Mutating a nanobody against an archaeal L7Ae family protein

The surface covered by the nanobody had two main parts. One was a loop that displayed proline, phenylalanine, leucine and isoleucine next to a lysine, forming a hydrophobic patch with a charged edge. The other was the start of a helix, where backbone groups and polar side chains were available for hydrogen bonds. They belonged to the target, an archaeal protein of the ribosomal L7Ae/L30e/S12e/Gadd45 family.

Target sequence: MPKNQIDSVSGEIKKLLKSKRLIIGTQRTLKGLKEGKLQRVYVSSNCPASVRQDIAHYVRIHPVEIVEMEQPNEDVGVLCKKPFLISVLGLLKEGTA

Starting nanobody: QVQLQESGGGLVQAGGSLRLSCAGSGRIFSSSQDAWFRQAPGKEREFVSSILLDTRDPVYRDSVKGRFTIARDNAANAVYLQMNSLKPEDTAVYYCAAYDEDEDKVYWGQGTQVTVSS

Here is the predicted structure of the unmutated complex.
């Protein structure tokens, strides 16, 4: 049974896309994790295992909420208005310059 | 200015092969996800293949798996699409594209025509 109208994560991402606080893509998100600048990380349902391992590594150092999205990286790309596969998004902490 | 330039398109008989090339200016491919798209007349542009930036894993549209191979040559600052066992249904304009994650910007080539005759 589809639950599309209950998926508040994609609604939140749509709002966050208009802010400068949402980082799109694995490399920038991993950098933010490493530097302790993120309050949340979103991962696509099919995020590659090696990327998940990297995220888990840095979350041990700087604990961060990890949100599992229902969408595969194809659909996350559409959500972010990119024709590309997007496996990871990062939300910057408030007040990070 | 970042520029992408496709080459290698043309006319080929069904069952044949073509290799498309996409040359990039500057350092675009060092920090980008790279992809090929195609558009047949009267249809929407569709995804063909990409290389994920972080894992270097290729991704393919189901209808081209096993027939097409995407590859990146960092030294040549280029991306390739090897197309084997071509079918008339593969006839389209093929576009190279790159997404620069650092700048959050998508770059498109001008397209190269691939025509597969039966």

All structures and binding outcomes described here came from a computational model, and none was measured. Residues are numbered sequentially along each chain, without an antibody numbering scheme. At each step, a script introduced one or more mutations into the template, meaning the best design up to that point.

Step 1. D104Y, in CDR3, was predicted to be strongly deleterious. The binder's Asp104 had formed a salt bridge with target Lys82, at the edge of the hydrophobic loop. Tyrosine is bulkier and uncharged, so it could not preserve that pairing, and the mutant could not be placed reliably on the target. The starting design remained the template.

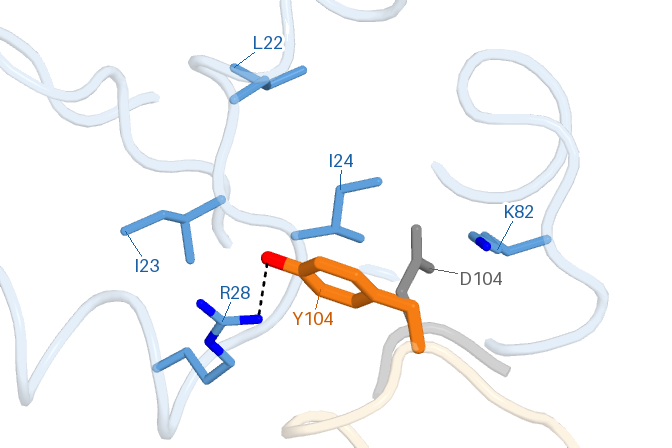
D104Y near target Ile24, Arg28 and Lys82, with the old side chain in gray, the new one in orange and target residues in blue. These views use one predicted model apiece and draw its polar contacts as dashes; the discussion ignores those that don't recur across predictions.

Step 2. For E101M, also in CDR3, the prediction was severely deleterious. The binder's Glu101 had rested against target Gly25 and hydrogen bonded to the backbone of Thr26 and Gln27. A carboxylate suits the exposed amide groups at the start of a helix, whereas methionine offers similar length with little hydrogen bonding ability. No dependable complex emerged, and the mutation was dropped.

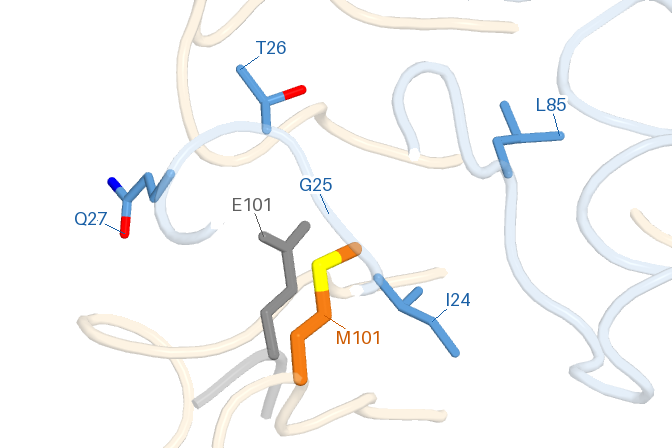
E101M beside target Gly25, Thr26 and Gln27.

Step 3. D104R was predicted to be highly deleterious. It replaced the acidic partner of target Lys82 with another positive charge, and the binding orientation became uncertain. Repulsion may have contributed, but loss of the salt bridge would account for both the arginine and the tyrosine results. The template kept Asp104.

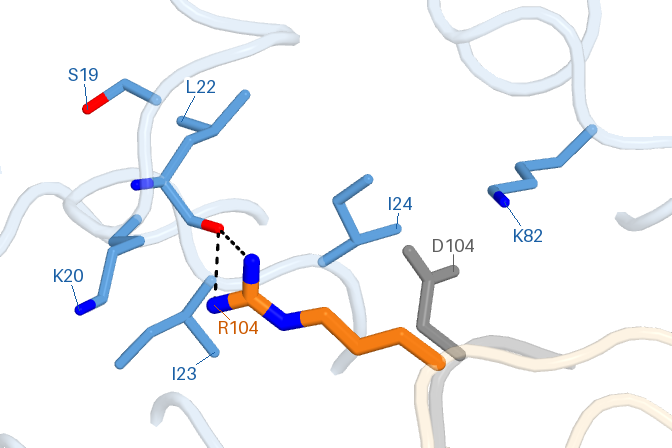
D104R with target Lys20, Leu22, Ile24 and Lys82.

Step 4. The CDR3 mutation Y99D had a deleterious predicted effect. The binder's Tyr99 had lain among target Ile24, Lys82, Phe84 and Ile86. Aspartate still touched Phe84 and gained a salt bridge to Lys82, but lost the isoleucines. The new charge pair apparently could not compensate for removing a ring from this largely nonpolar site, and the template was unchanged.

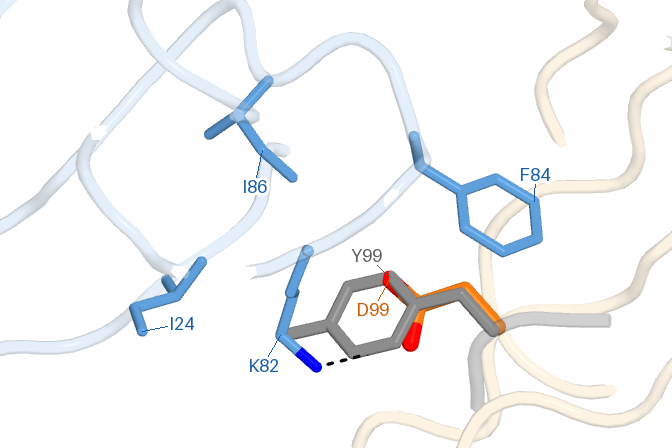
Y99D among target Ile24, Lys82, Phe84 and Ile86.

Step 5. E101S was predicted to be strongly deleterious. The model found no convincing arrangement of the two proteins. Serine is polar, but it is uncharged and probably too short to reach the backbone of target Thr26 and Gln27. Together with the methionine result, this suggested that both reach and a carboxylate mattered, and Glu101 stayed in the binder.

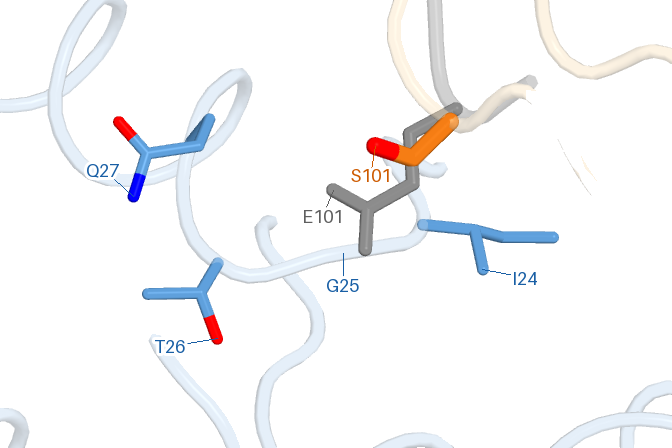
E101S next to target Ile24, Gly25, Thr26 and Gln27.

Step 6. In CDR1, Q33P was computed to be severely deleterious. The binder's Gln33 had contacted target Phe84 and hydrogen bonded to the backbone of Leu85. Proline cannot donate a hydrogen bond and also restricts the backbone, either of which might explain why the mutant had no well-defined binding mode. It was discarded.

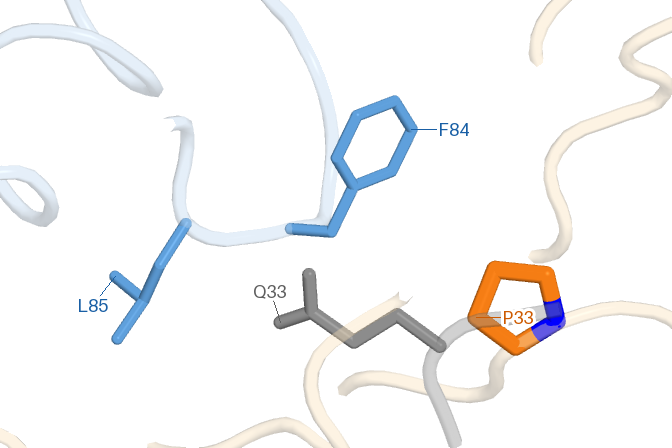
Q33P with target Phe84 and Leu85.

Step 7. In CDR2, V59F was predicted to be strongly beneficial. The binder's Val59 had packed against target Leu85, and phenylalanine kept that contact while extending to target Pro48. The larger ring plausibly helped by spanning these nonpolar side chains. Elsewhere, binder Asp57 also settled against Pro48, and binder Ser32 gained packing and a hydrogen bond with target Gln27. This mutant became the template.

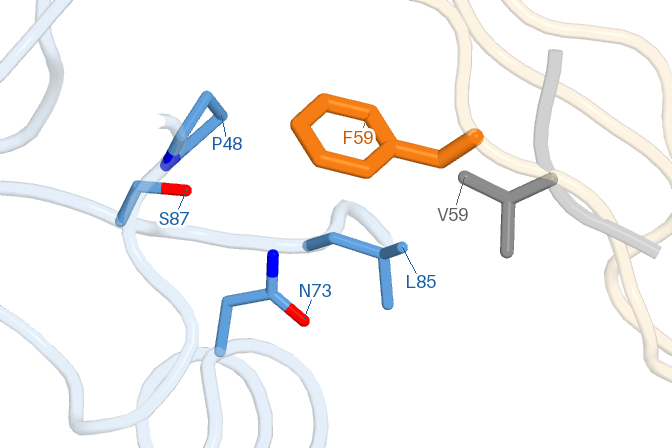
V59F with target Pro48, Asn73, Leu85 and Ser87.

Step 8. A98V, in CDR3, had a beneficial predicted effect. Alanine and valine both merely grazed target Phe84, so direct contact did not explain the gain. The branched side chain may have adjusted the surrounding structure: binder Phe37 now met Phe84, and binder Arg56 formed a salt bridge with target Asp54. Binder Ser32 exchanged its earlier contacts with target Gln27 for a hydrogen bond from its own backbone. A98V joined V59F in the template.

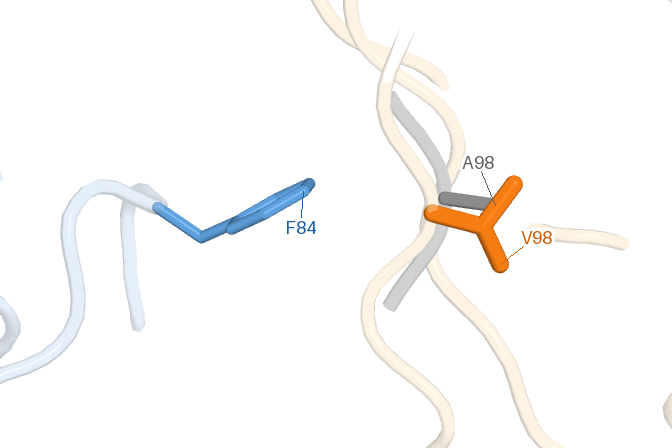
A98V near target Phe84.

Step 9. Q33I in CDR1, combined with L52S and D57V in CDR2, was predicted to be highly deleterious. In the template, Gln33 had engaged target Phe84 and Leu85, Leu52 had leaned on target Thr26 and Gln27, and Asp57 had touched target Pro48 while hydrogen bonding to target Ser50. The mutations removed polar groups and leucine's bulk together, leaving no trustworthy complex and no way to apportion blame. None was kept.

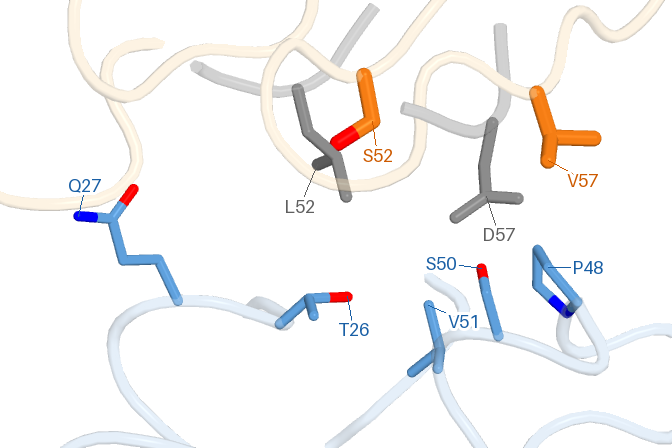
D57V and L52S with target Thr26, Gln27, Pro48, Ser50 and Val51.

Step 10. The prediction for L53R, in CDR2, was deleterious. The binder's Leu53 had only brushed target Gln27. In the mutant, the backbones of binder Arg53 and Asp54 hydrogen bonded to that glutamine, but the salt bridge from binder Arg56 to target Asp54 disappeared. That loss may have outweighed the new contacts, and the template retained leucine.

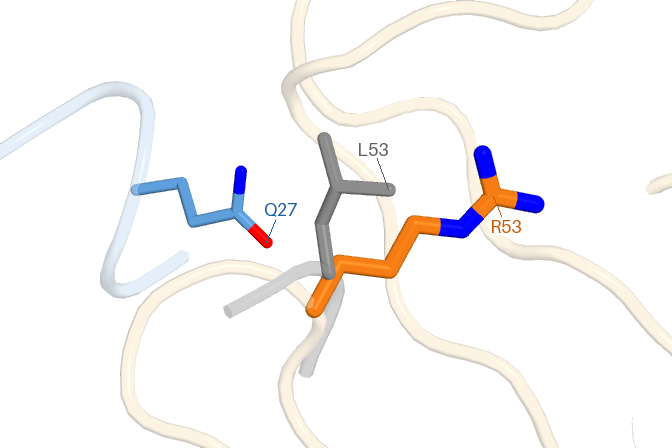
L53R beside target Gln27.

Step 11. S31Y, in CDR1, was predicted to be strongly deleterious. The binder's Ser31 had hydrogen bonded to target Lys31, whereas tyrosine made only glancing contact with target Gln27. Binder Leu52 also left target Thr26, and binder Arg56 lost its salt bridge. These wider losses suggested that the bulky ring shifted the nanobody, and the mutation was rejected.

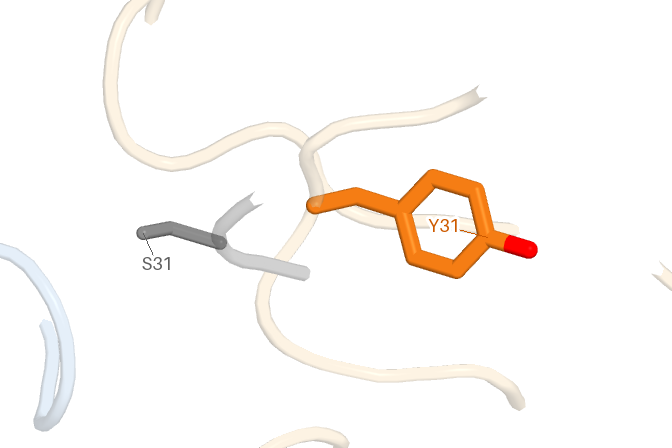
S31Y, with the old binder superimposed on the new pose and no target residue near enough to draw.

Step 12. Together, the CDR3 mutations Y99W, D102K and V106Y had a severely deleterious predicted effect. Binder Trp99 kept contact with target Ile24, Phe84 and Ile86 but lost Lys82, while Tyr106 covered target Pro83 and Phe84 as valine had. Binder Asp102 had lightly touched target Arg28 and Lys31, but lysine found no steady partner, perhaps because like charges repel. The binder's Glu101 gained contact with Arg28, yet its Arg56 lost the salt bridge and its Trp108 left Pro83. No single cause was isolated, and the template stood.

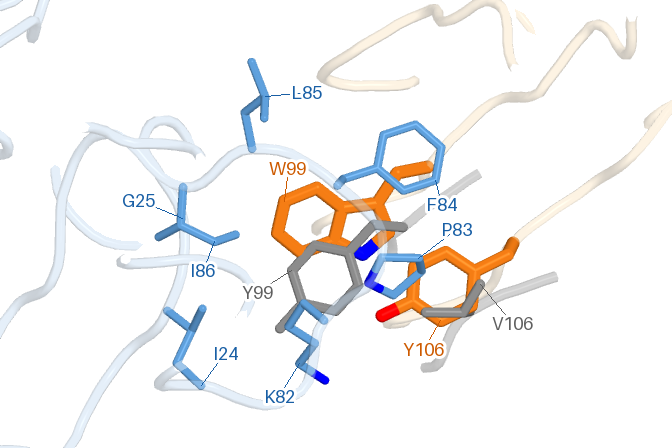
Y99W and V106Y with target Ile24, Lys82, Pro83, Phe84 and Ile86.

Step 13. S30D, S50I and D102F, one in each CDR, were jointly predicted to be highly deleterious. All replaced marginal contacts. Binder Asp30 had no lasting partner, but Ile50 packed against target Phe84 and Leu85, and Phe102 against target Gln27 and Arg28. Binder Asp54 also gained a hydrogen bond to Gln27. However, binder Ser32, Phe47 and Leu52 lost their respective contacts with target Gln27, Leu85 and Thr26. The added bulk may have displaced existing interactions, and the set was abandoned.

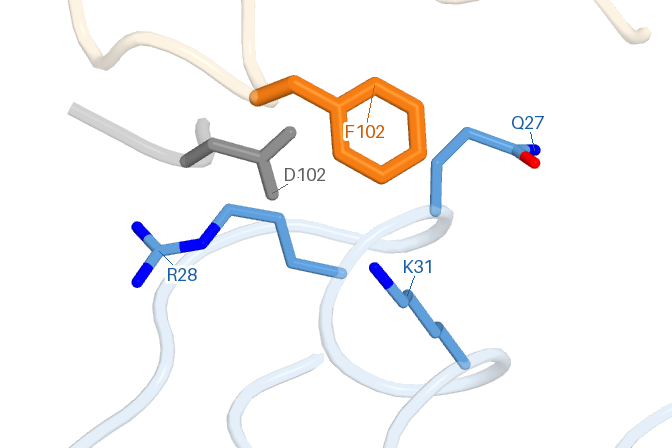
D102F near target Gln27, Arg28 and Lys31.

Step 14. L53I and D57G in CDR2, combined with Y99F in CDR3, were predicted to be beneficial. Binder Ile53 sat more fully against target Gln27, Gly57 gave up aspartate's contacts with target Pro48 and Ser50, and Phe99 preserved the packing of tyrosine. Binder Arg56 now reached target Val51 and hydrogen bonded to the backbone of target Ser50, possibly because glycine freed the loop. Binder Asp54 gained a hydrogen bond to Gln27 as Ser32 lost one. The credit could not be divided, and all three mutations entered the template.

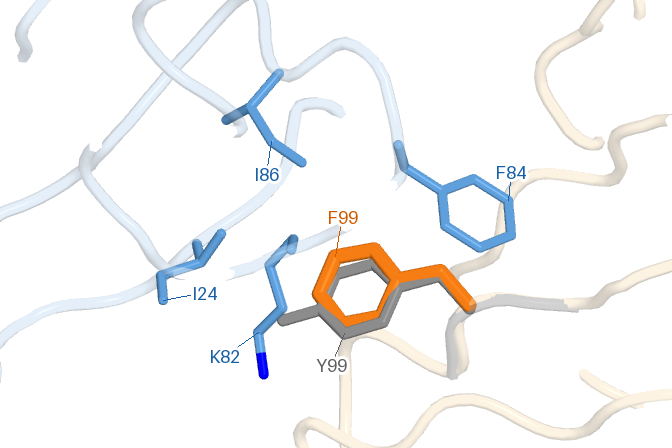
Y99F among target Ile24, Lys82, Phe84 and Ile86.

Step 15. For D34I, F59I and D102S, spread across the three CDRs, the prediction was strongly deleterious. Binder position 34 remained at the fringe of target Phe84. Ile59 held target Leu85 but missed Pro48, much like the original valine. Binder Asp102, which by now formed a salt bridge with target Lys31, gave way to a serine that only skimmed Arg28. Contacts with target Thr26 and Gln27 were also lost elsewhere. Removing the ring and the charge may both have mattered, and nothing was carried forward.

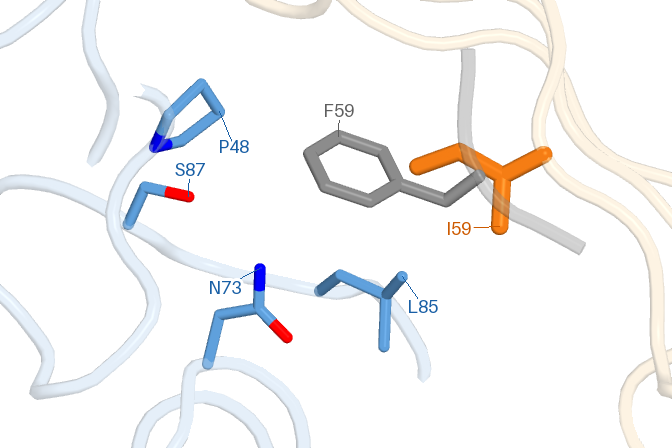
F59I with target Pro48, Asn73, Leu85 and Ser87.

Step 16. The CDR3 combination A97T, F99I and D102S was computed to be severely deleterious. In the template, Ala97 and Phe99 had both packed against target Phe84, and Asp102 had paired with target Lys31. Branched side chains may have fitted poorly around Phe84, and serine could not supply the charge, but the modelled complex was too uncertain to show what happened. The template was retained.

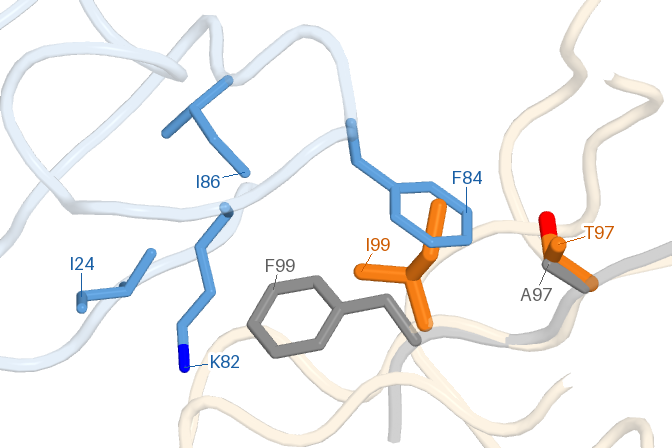
F99I and A97T, superimposed on the earlier design's pose, with target Ile24, Lys82, Phe84 and Ile86.

Step 17. V98A, which restored the starting residue, was predicted to be deleterious. Either side chain scarcely reached target Phe84, although binder Ser31 lost its packing against target Gln27. The result agreed with step 8 and again suggested an indirect role for valine, perhaps in supporting loop shape. Val98 remained in the template.

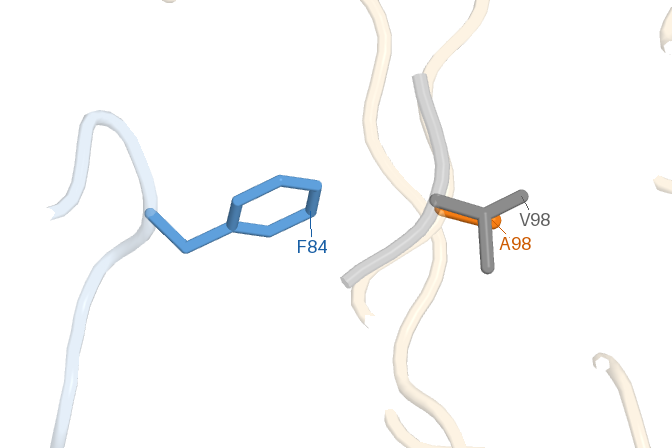
V98A near target Phe84.

Step 18. D104W had a strongly deleterious predicted effect. Tryptophan could not replace the salt bridge to target Lys82 and, like tyrosine and arginine, left the nanobody without a reliable placement. All three replacements were also much larger than aspartate, so the effects of charge and size were not separated. The binder kept Asp104.

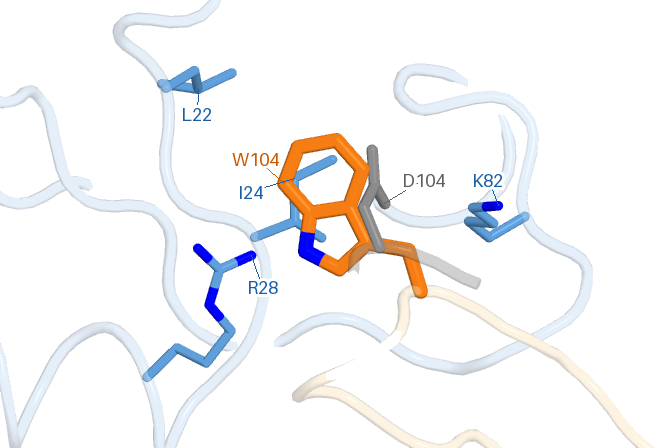
D104W with target Leu22, Ile24, Arg28 and Lys82.

The best design overall was the template from step 14, which carried L53I, D57G, V59F, A98V and Y99F. Its interface was modelled with confidence, and the mutations together were predicted to be strongly beneficial relative to the start.

Final nanobody: QVQLQESGGGLVQAGGSLRLSCAGSGRIFSSSQDAWFRQAPGKEREFVSSILIDTRGPFYRDSVKGRFTIARDNAANAVYLQMNSLKPEDTAVYYCAVFDEDEDKVYWGQGTQVTVSS

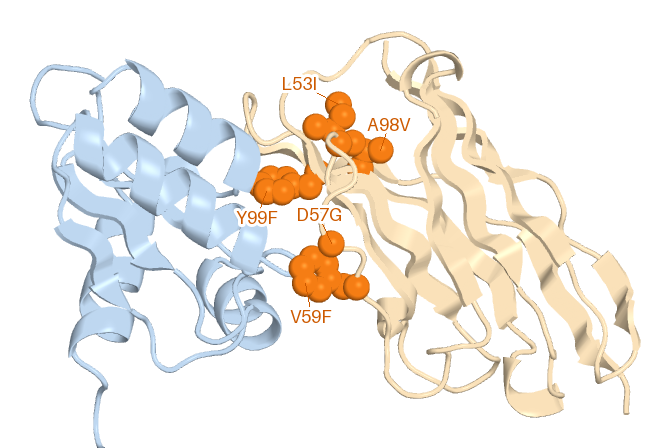
The whole final complex, with the target in pale blue, the binder in pale orange and side chains that differ from the start as orange spheres.

The predictions favored a binder that covered the target's hydrophobic loop with nonpolar side chains. Phenylalanine at binder position 59 spanned target Pro48 and Leu85, and phenylalanine or tyrosine at 99 fitted among target Ile24, Lys82, Phe84 and Ile86. Binder Gln33, Ala35, Phe37, Phe47, Ala97, Val106 and Trp108 completed the cover, while valine was preferred to alanine at 98 despite little direct contact.

Around this core, the predictions favored acidic residues in CDR3: Glu101 at the start of the target helix, Asp104 opposite target Lys82 and, less certainly, Asp102 opposite target Lys31. They also favored serine over tyrosine at binder position 31, and the later templates shared a salt bridge from binder Arg56 to target Asp54. The changes to avoid were removal of the carboxylate at 101, large side chains at 104, proline at 33, arginine at 53 and aspartate at 99. New contacts alone did not ensure a predicted gain, since several mutants acquired them at the expense of existing ones and fared worse.